The target was a DUF4249 family protein from a Cryomorphaceae bacterium, and the chain we will look at may be just one domain of it. The binder was a nanobody.

Here is the target sequence: MIKRTYTLIVPLALFATSFYSCKKIDQSPDYPFTITVKTLEDSTRIQNAKVEIYVPPTIGSKVTFVASTDEKGEVSFEYDKDAVFNVRATRGSSQANSTPTYIGCTYVRLEPNKHVYQTVYIRPYDPEAPGCTL

And here is the starting nanobody: EVQLVESGGGLVQPGGSLRLSCAASDYLSSILAMGWYRQAPGKGREFVAAIFIGDLTYYADSVKGRFTISRDNSKNTVYLQMNSLRAEDTAVYYCAAVLKSQLFGPYWGQGTQVTVSS

This is the structural model for those sequences.
């Protein structure tokens, strides 16, 4: 017979765990976002593009997040408060010059408890129209 | 092309206040952010404050609590209210703007001198 206090202990543990979990989740909003990198010319999704997320507009600002796009041309991040970030995507560089072959910039505005999606378009780097702070 | 015109600089005593203005030639709706940088003699240009779409603001640690950035969309103008000024705040203050596209810029004003001296 399974009429022992084990049945009561199990419900209490599950109840306490569920109560604790629900309470923690409901108190703090999440700020998830996904960046897609595409070519400006034909909107081709670009794998292995470097995506830098940084606090604007700062000369010499430290990057808050950095990662490379996956095979779908996507990279995802999560933050813990309202923010507007600069997004810089680059592909390629020469050994004699740190200048990337392709560059693009945009911004992303985060929203509480809403997954935000933003696309950055990269184009060949042009030193006469750099667009982004490098 | 965006043109930026700064005004409001001048000479002020330590502890005093000044209000800088930056008028933009384009509607602010095309601008992602406007902000202020400063350059003291013999120093590089450093970030002071910025205001983004949605009125999100950012400040350098050295000015937090003393400086306030704001904007008036009807006048295409961004303001920097500078309170409790110190000698180390002496610099040329430059307005900067970044367009939503970020294919062009950042754009810079020509600067306004702020001097904090007794």
């Amino acid at each position: 017979m399974i009429k022992r206090t084990y049945t009561l202990i199990v419900p209490l543990a599950l109840f306490a765990t569920s109560f604790y979990s629900c309470k923690k989740i409901d108190q703090s909003p999440d700020y998830p976002f996904t960046i897609t990198v595409k070519t400006l010319e034909d909107s081709t999704r670009i794998q292995n593009a470097k995506v830098e997320i940084y606090v604007p507009p700062t000369i010499g600002s430290k990057v808050t997040f950095v990662a490379s796009t996956d095979e779908k041309g996507e990279v995802s991040f999560e933050y813990d408060k309202d923010a507007v970030f600069n997004v810089r995507a680059t592909r390629g560089s020469s050994q004699a010059n740190s200048t990337p072959t392709y560059i693009g910039c945009t911004y992303v505005r985060l929203e509480p408890n809403k997954h935000v999606y933003q696309t950055v378009y990269i184009r060949p780097y042009d030193p006469e129209a750099p667009g982004c702070t490098l | 092309e965006v043109q930026l015109v700064e005004s409001g600089g001048g000479l002020v005593q330590p502890g005093g206040s000044l209000r800088l203005s930056c008028a933009a030639s384009d509607y602010l709706s095309s601008i992602l952010a406007m902000g202020w940088y400063r350059q003291a003699p013999g120093k590089g240009r450093e970030f002071v404050a910025a205001i983004f779409i949605g009125d999100l603001t950012y400040y350098a640690d050295s000015v937090k609590g003393r400086f306030t950035i704001s904007r008036d969309n009807s006048k295409n103008t961004v303001y920097l209210q500078m309170n409790s000024l110190r000698a180390e705040d002496t610099a040329v203050y430059y307005c900067a703007a970044v367009l939503k596209s970020q294919l062009f810029g950042p754009y810079w004003g020509q600067g306004t001198q702020v001097t904090v001296s007794s």

The site combined strands and loops. The target's strands supplied Y54, A83, V84, N86, V87, R88, C105, T106, Y107 and R109, and its loops supplied P56, P57, T58, I59, G60, D82, P130 and G131. Residues are numbered straight along each chain, without an antibody numbering scheme.

The structures were all computed, as was every verdict on whether a mutation strengthened binding, weakened it or left it alone. Each mutant was made in the nanobody and compared with the parent sequence, meaning the best design up to that point. At the outset, the nanobody could not be placed on the target with any confidence.

We begin in CDR3 with V98E, which left predicted binding about the same. A small, branched hydrophobic side chain gave way to a longer, negatively charged one. Neither version had a dependable position on the target, so there were no contacts to compare, and the parent sequence kept its valine.

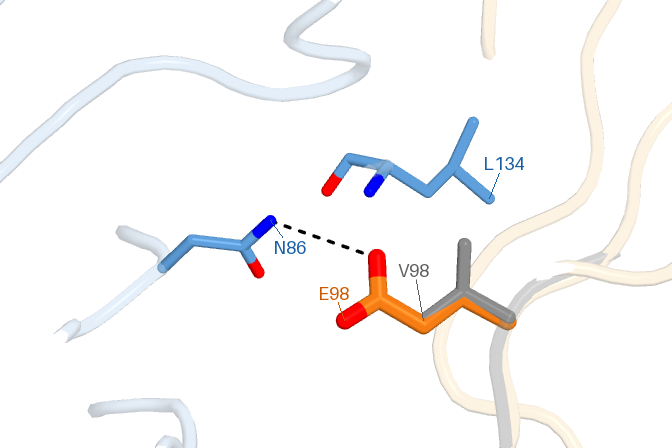
V98E near target N86 and L134, with the old side chain in gray, the new one in orange and target residues in blue, as in all the close-ups. Dashes in these pictures mark polar contacts in a single prediction; the description keeps to bonds found in a majority of the models.

With L56S, in CDR2, predicted binding was weaker. Serine is small and polar, and offers little of leucine's greasy surface. That loss may have mattered, but the placement was uncertain before and after, so no particular contact could be blamed.

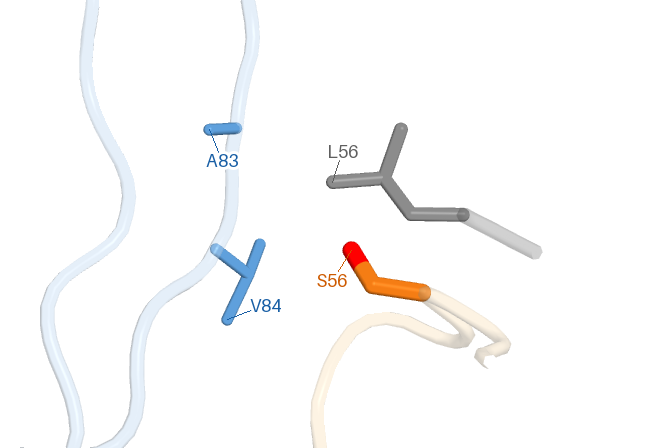
L56S, shown with target A83 and V84.

K100R, back in CDR3, made no real difference to predicted binding. Lysine and arginine are both long and positively charged, so this was a mild exchange. The binding mode remained unresolved, and the lysine stayed.

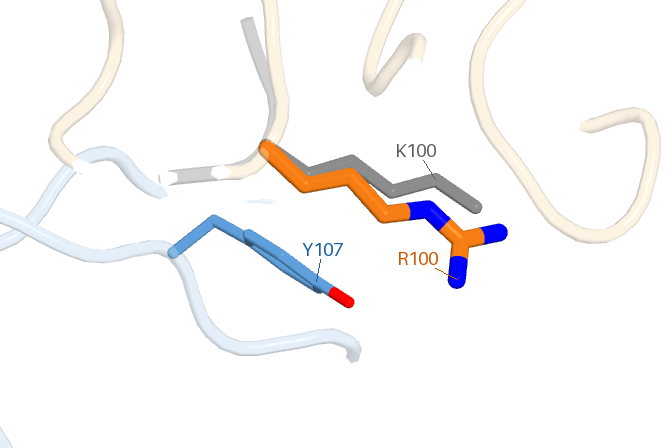
K100R beside target Y107.

Predicted binding weakened with F52K. This mutation replaced a flat aromatic ring in CDR2 with a flexible chain ending in a charge, which is costly to bury without a partner. That is a possible explanation, though neither model was reliable enough to test it.

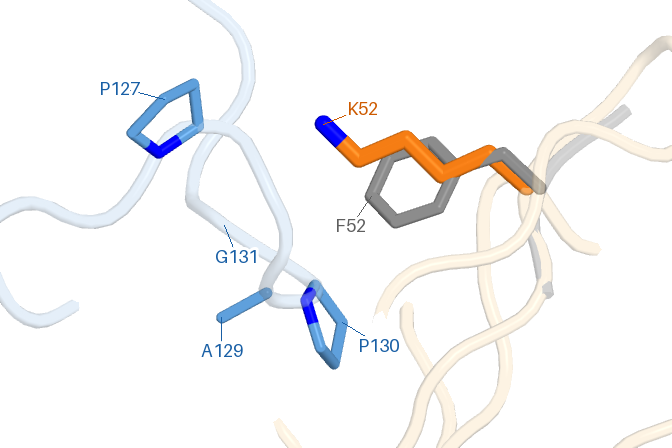
F52K, with the old binder laid onto the new pose and target P127, A129, P130 and G131 drawn.

L56R returned to the CDR2 leucine, and it too gave weaker predicted binding. Again there were no trustworthy contacts. Still, a small polar residue and a large charged one had now both done worse than leucine, which suggested that the position favored a hydrophobic side chain.

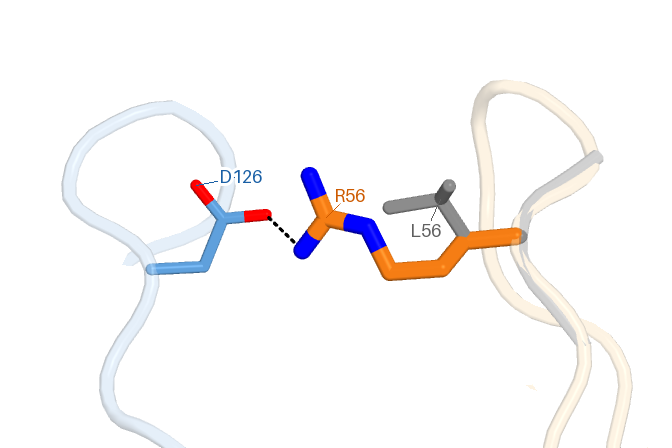
L56R, with the old binder laid onto the new pose and target D126 drawn.

In CDR1, L32I weakened predicted binding. Isoleucine has the same atoms as leucine but branches closer to the backbone. Shape may therefore have counted here as well as hydrophobicity, although both structures were too uncertain to show how.

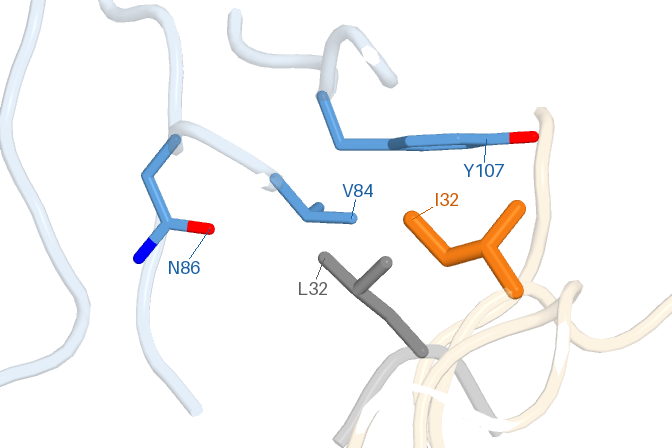
L32I among target V84, N86 and Y107.

The CDR2 mutant I53N was also predicted to bind more weakly. Asparagine put a polar amide where there had been only hydrocarbon. With neither version settling on the target, a loss of nonpolar packing was only a guess.

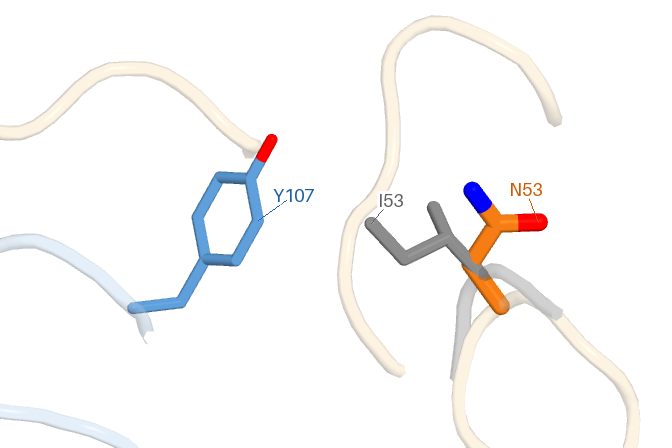
I53N next to target Y107.

For Y58M, further along CDR2, the prediction was again weaker binding. Methionine is fairly hydrophobic, but it has neither tyrosine's rigid ring nor its hydroxyl. The models were too uncertain to say which mattered, and the starting nanobody remained the parent sequence.

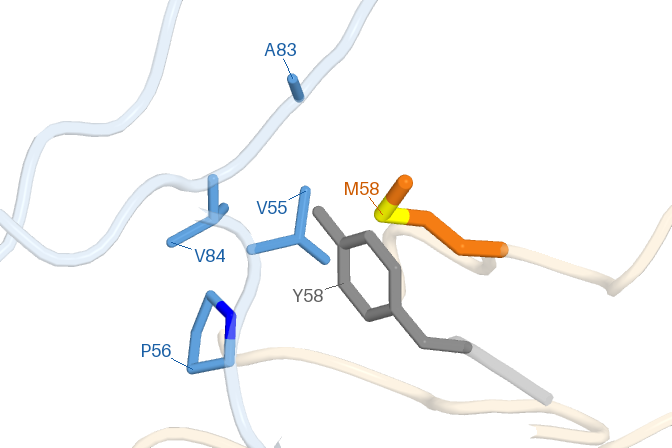
Y58M, shown with target V55, P56, A83 and V84.

G105V, in CDR3, made predicted binding stronger, and the mutant became the new parent sequence. Where the glycine version had no dependable placement, this one settled on the site, with its neighboring L103 and F104 lying against the target's strands. Yet the valine itself made no consistent contact with the target, so its effect was presumably indirect. Glycine allows a backbone many conformations and valine allows far fewer, so the mutation may have held CDR3 in a shape that presented those neighbors well.

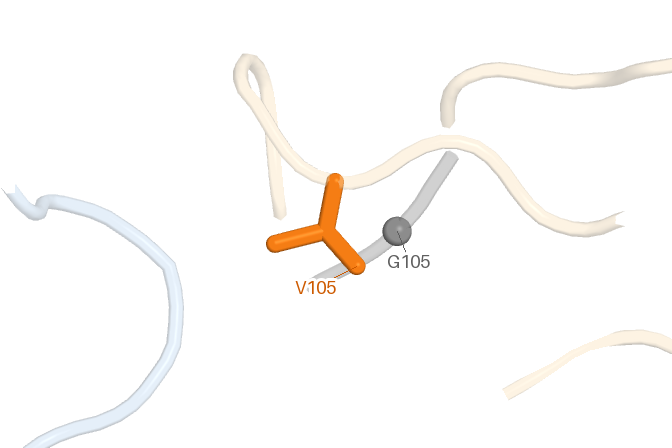
G105V, with the old binder laid onto the new pose and no target residue close enough to be drawn.

On that background, F104L in CDR3 led to weaker predicted binding. The phenylalanine had rested against target Y54, N86, R88 and C105. Leucine kept Y54 and touched P57, but lost the others, and the backbone of the nanobody's L103 also lost its hydrogen bond to target N86. A broad, flat ring can lie across several side chains on a sheet, and the smaller leucine apparently could not cover the same ground. The phenylalanine was retained.

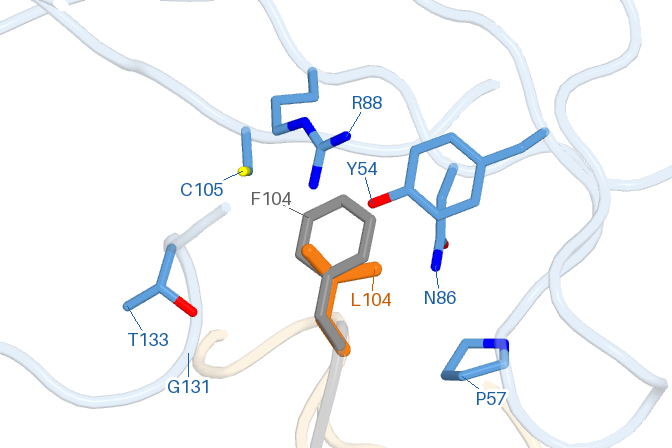
F104L, with target residues including Y54, P57, N86, R88 and C105.

One residue earlier, L103F weakened predicted binding as well. The leucine had nestled against target C105, T106 and Y107 while its backbone bonded to N86. With phenylalanine there, the nanobody could no longer be placed reliably. Both side chains are hydrophobic, so the likelier problem was the size or shape of the ring.

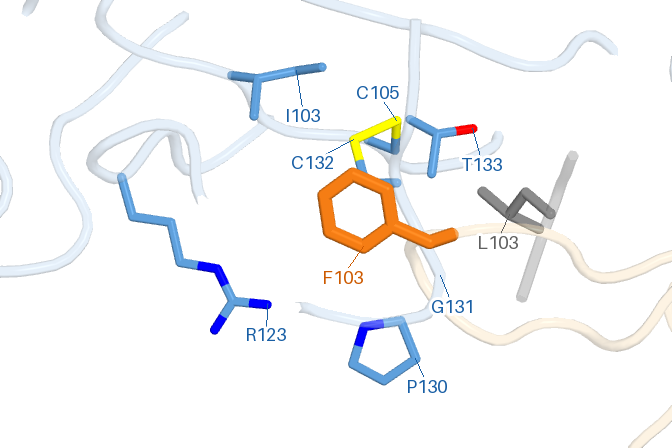
L103F, with the mutant laid onto the earlier design's pose and target residues including C105, P130, G131 and C132 drawn.

Predicted binding was far weaker with L103W. In place of leucine's fit against target C105, T106 and Y107, there was once more no dependable binding mode. Tryptophan is larger still than phenylalanine, and its rigid double ring may have been hard to accommodate so close to the target's strand.

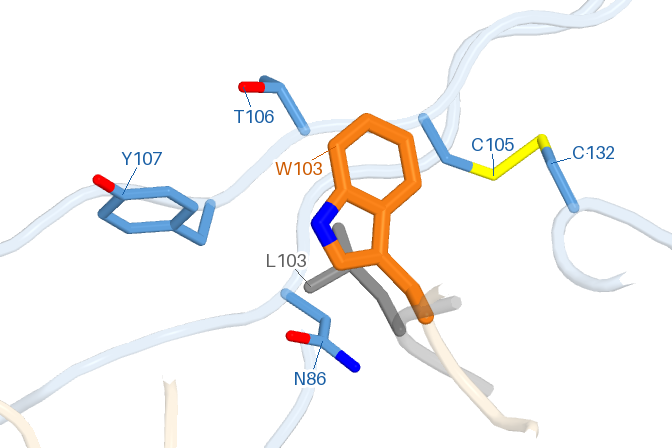
L103W, shown with target N86, C105, T106, Y107 and C132.

L32S, in CDR1, produced much weaker predicted binding. In the parent sequence, this leucine touched target P56, V84 and Y107, a largely nonpolar patch. Serine is too short and polar to cover such a surface well, and the mutant's placement became uncertain. Taken with the earlier L32I result, this suggested that the position wanted both the hydrophobic bulk of leucine and its particular shape.

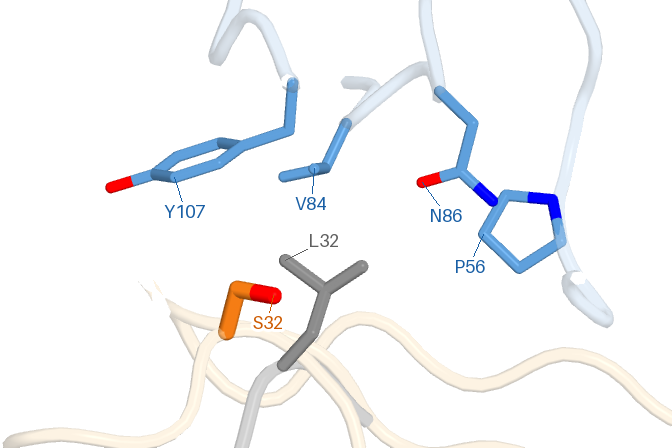
L32S among target P56, V84, N86 and Y107.

L103H was likewise predicted to bind far more weakly. The leucine's packing against target C105, T106 and Y107 and its backbone bond to N86 gave way to an unresolved interface. Histidine is the smallest of the rings tried here, so bulk alone was a poor explanation. What phenylalanine, tryptophan and histidine share is a flat, rigid ring, and the spot seemed to prefer a branched aliphatic side chain. Histidine's polarity may have added to the cost. The parent sequence still carried only G105V.

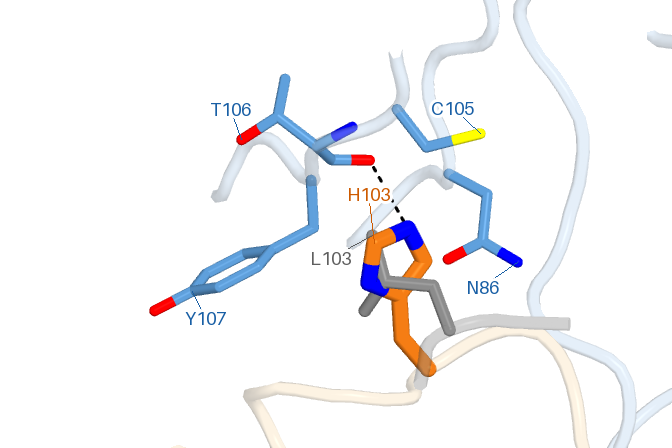
L103H, shown with target N86, C105, T106 and Y107.

V98E then came up again, now alongside G105V, and this time predicted binding was stronger. The valine at 98 had touched target P57 and T58. Glutamate kept the contact with P57, gave up T58 and formed a hydrogen bond to N86. This is chemistry that suits it, since its carbon chain can lean on a proline while its carboxylate accepts a bond from an asparagine amide.

Other contacts shifted too. The nanobody's Y58 gained a hydrogen bond to the backbone of target D82, and its F104 reached V87. Meanwhile its Q102 lost touch with target G131, and its L103 lost the backbone bond to N86, so that asparagine had in effect changed partners. The same mutation had made little difference in the starting nanobody, perhaps because a hydrogen bond pays off only once the loop is held in position. V98E joined the parent sequence.

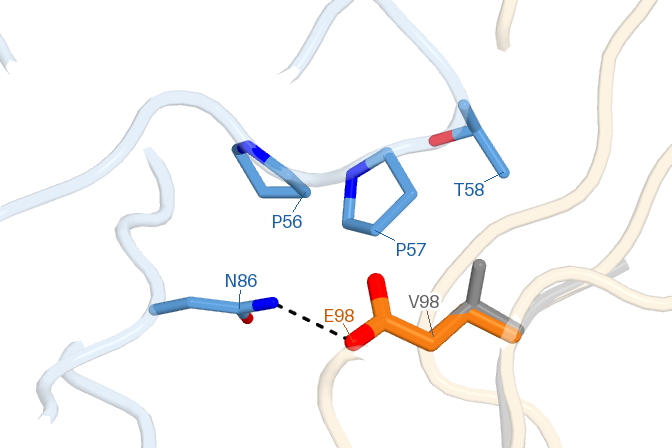
V98E in the G105V background, with target P56, P57, T58 and N86.

With P106L, in CDR3, predicted binding became far stronger, and this mutation was carried forward too. The nanobody's proline had touched only target P57. Leucine kept that contact and extended to T58, the residue that position 98 had let go. Its longer side chain probably covered more of this target loop, whose proline ring and threonine methyl group offer nonpolar surface. Removing proline's constraint on the backbone may also have helped, since the added contact alone seems modest for so large a gain.

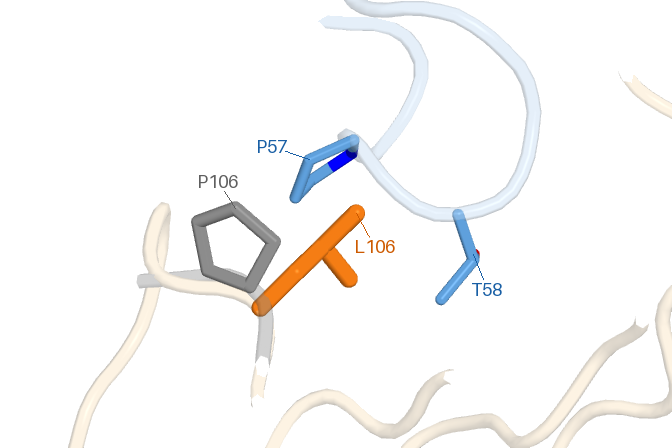
P106L beside target P57 and T58.

That mutant was the best design overall. It carried V98E, G105V and P106L, all in CDR3. Its predicted binding was far stronger than that of the starting nanobody, and its interface was modelled with confidence.

Here is its sequence: EVQLVESGGGLVQPGGSLRLSCAASDYLSSILAMGWYRQAPGKGREFVAAIFIGDLTYYADSVKGRFTISRDNSKNTVYLQMNSLRAEDTAVYYCAAELKSQLFVLYWGQGTQVTVSS

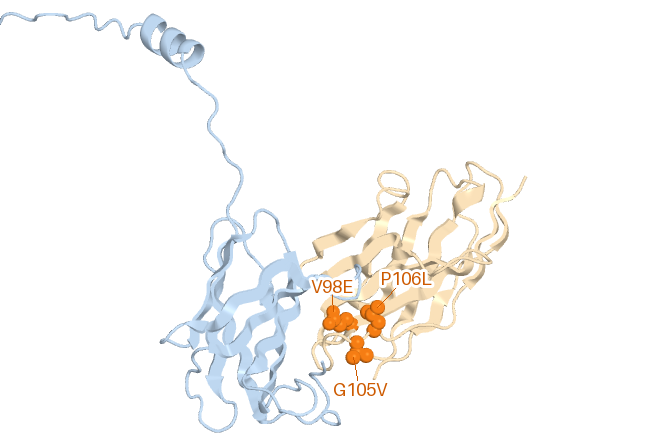
The whole final complex, with the target in pale blue, the nanobody in pale orange and the side chains that differ from the start as orange spheres.

So what did this target want from a binder? On the strands, the predictions favored hydrophobic side chains of particular shapes. The nanobody's F104 spread an aromatic ring over target Y54, N86, V87, R88 and C105. Its L103 fitted against target C105, T106 and Y107, and its L32 covered V84 and Y107. Amid that packing, the nanobody's E98 supplied a polar partner for target N86, and was favored once V105 was present, probably to steady CDR3.

Along the target loop from P56 to I59, the predictions favored close cover. The nanobody's L106 lay on P57 and T58, and its F52 on P56 and I59 as well as nearby V84, while its Y58 met I59. Framework Y37 hydrogen-bonded to the backbone of target P57 and T58, and framework F47 touched T58 and I59, though neither was tested by mutation. Elsewhere, the nanobody's I53 met target Y107 and R109, and its L56 met D82 and A83. These nonpolar contacts may explain why the original CDR2 residues did better than their replacements, although those comparisons came before the pose was reliable.

The predictions argued against rings at nanobody position 103, against shrinking F104 to leucine, and against shortening or rebranching L32. More tentatively, they disfavored polar or charged residues at 52, 53 and 56, and methionine at 58. Above all, they favored a CDR3 with valine at 105 in place of glycine and leucine at 106 in place of proline, laying nonpolar side chains across both the target's sheet and its neighboring loop.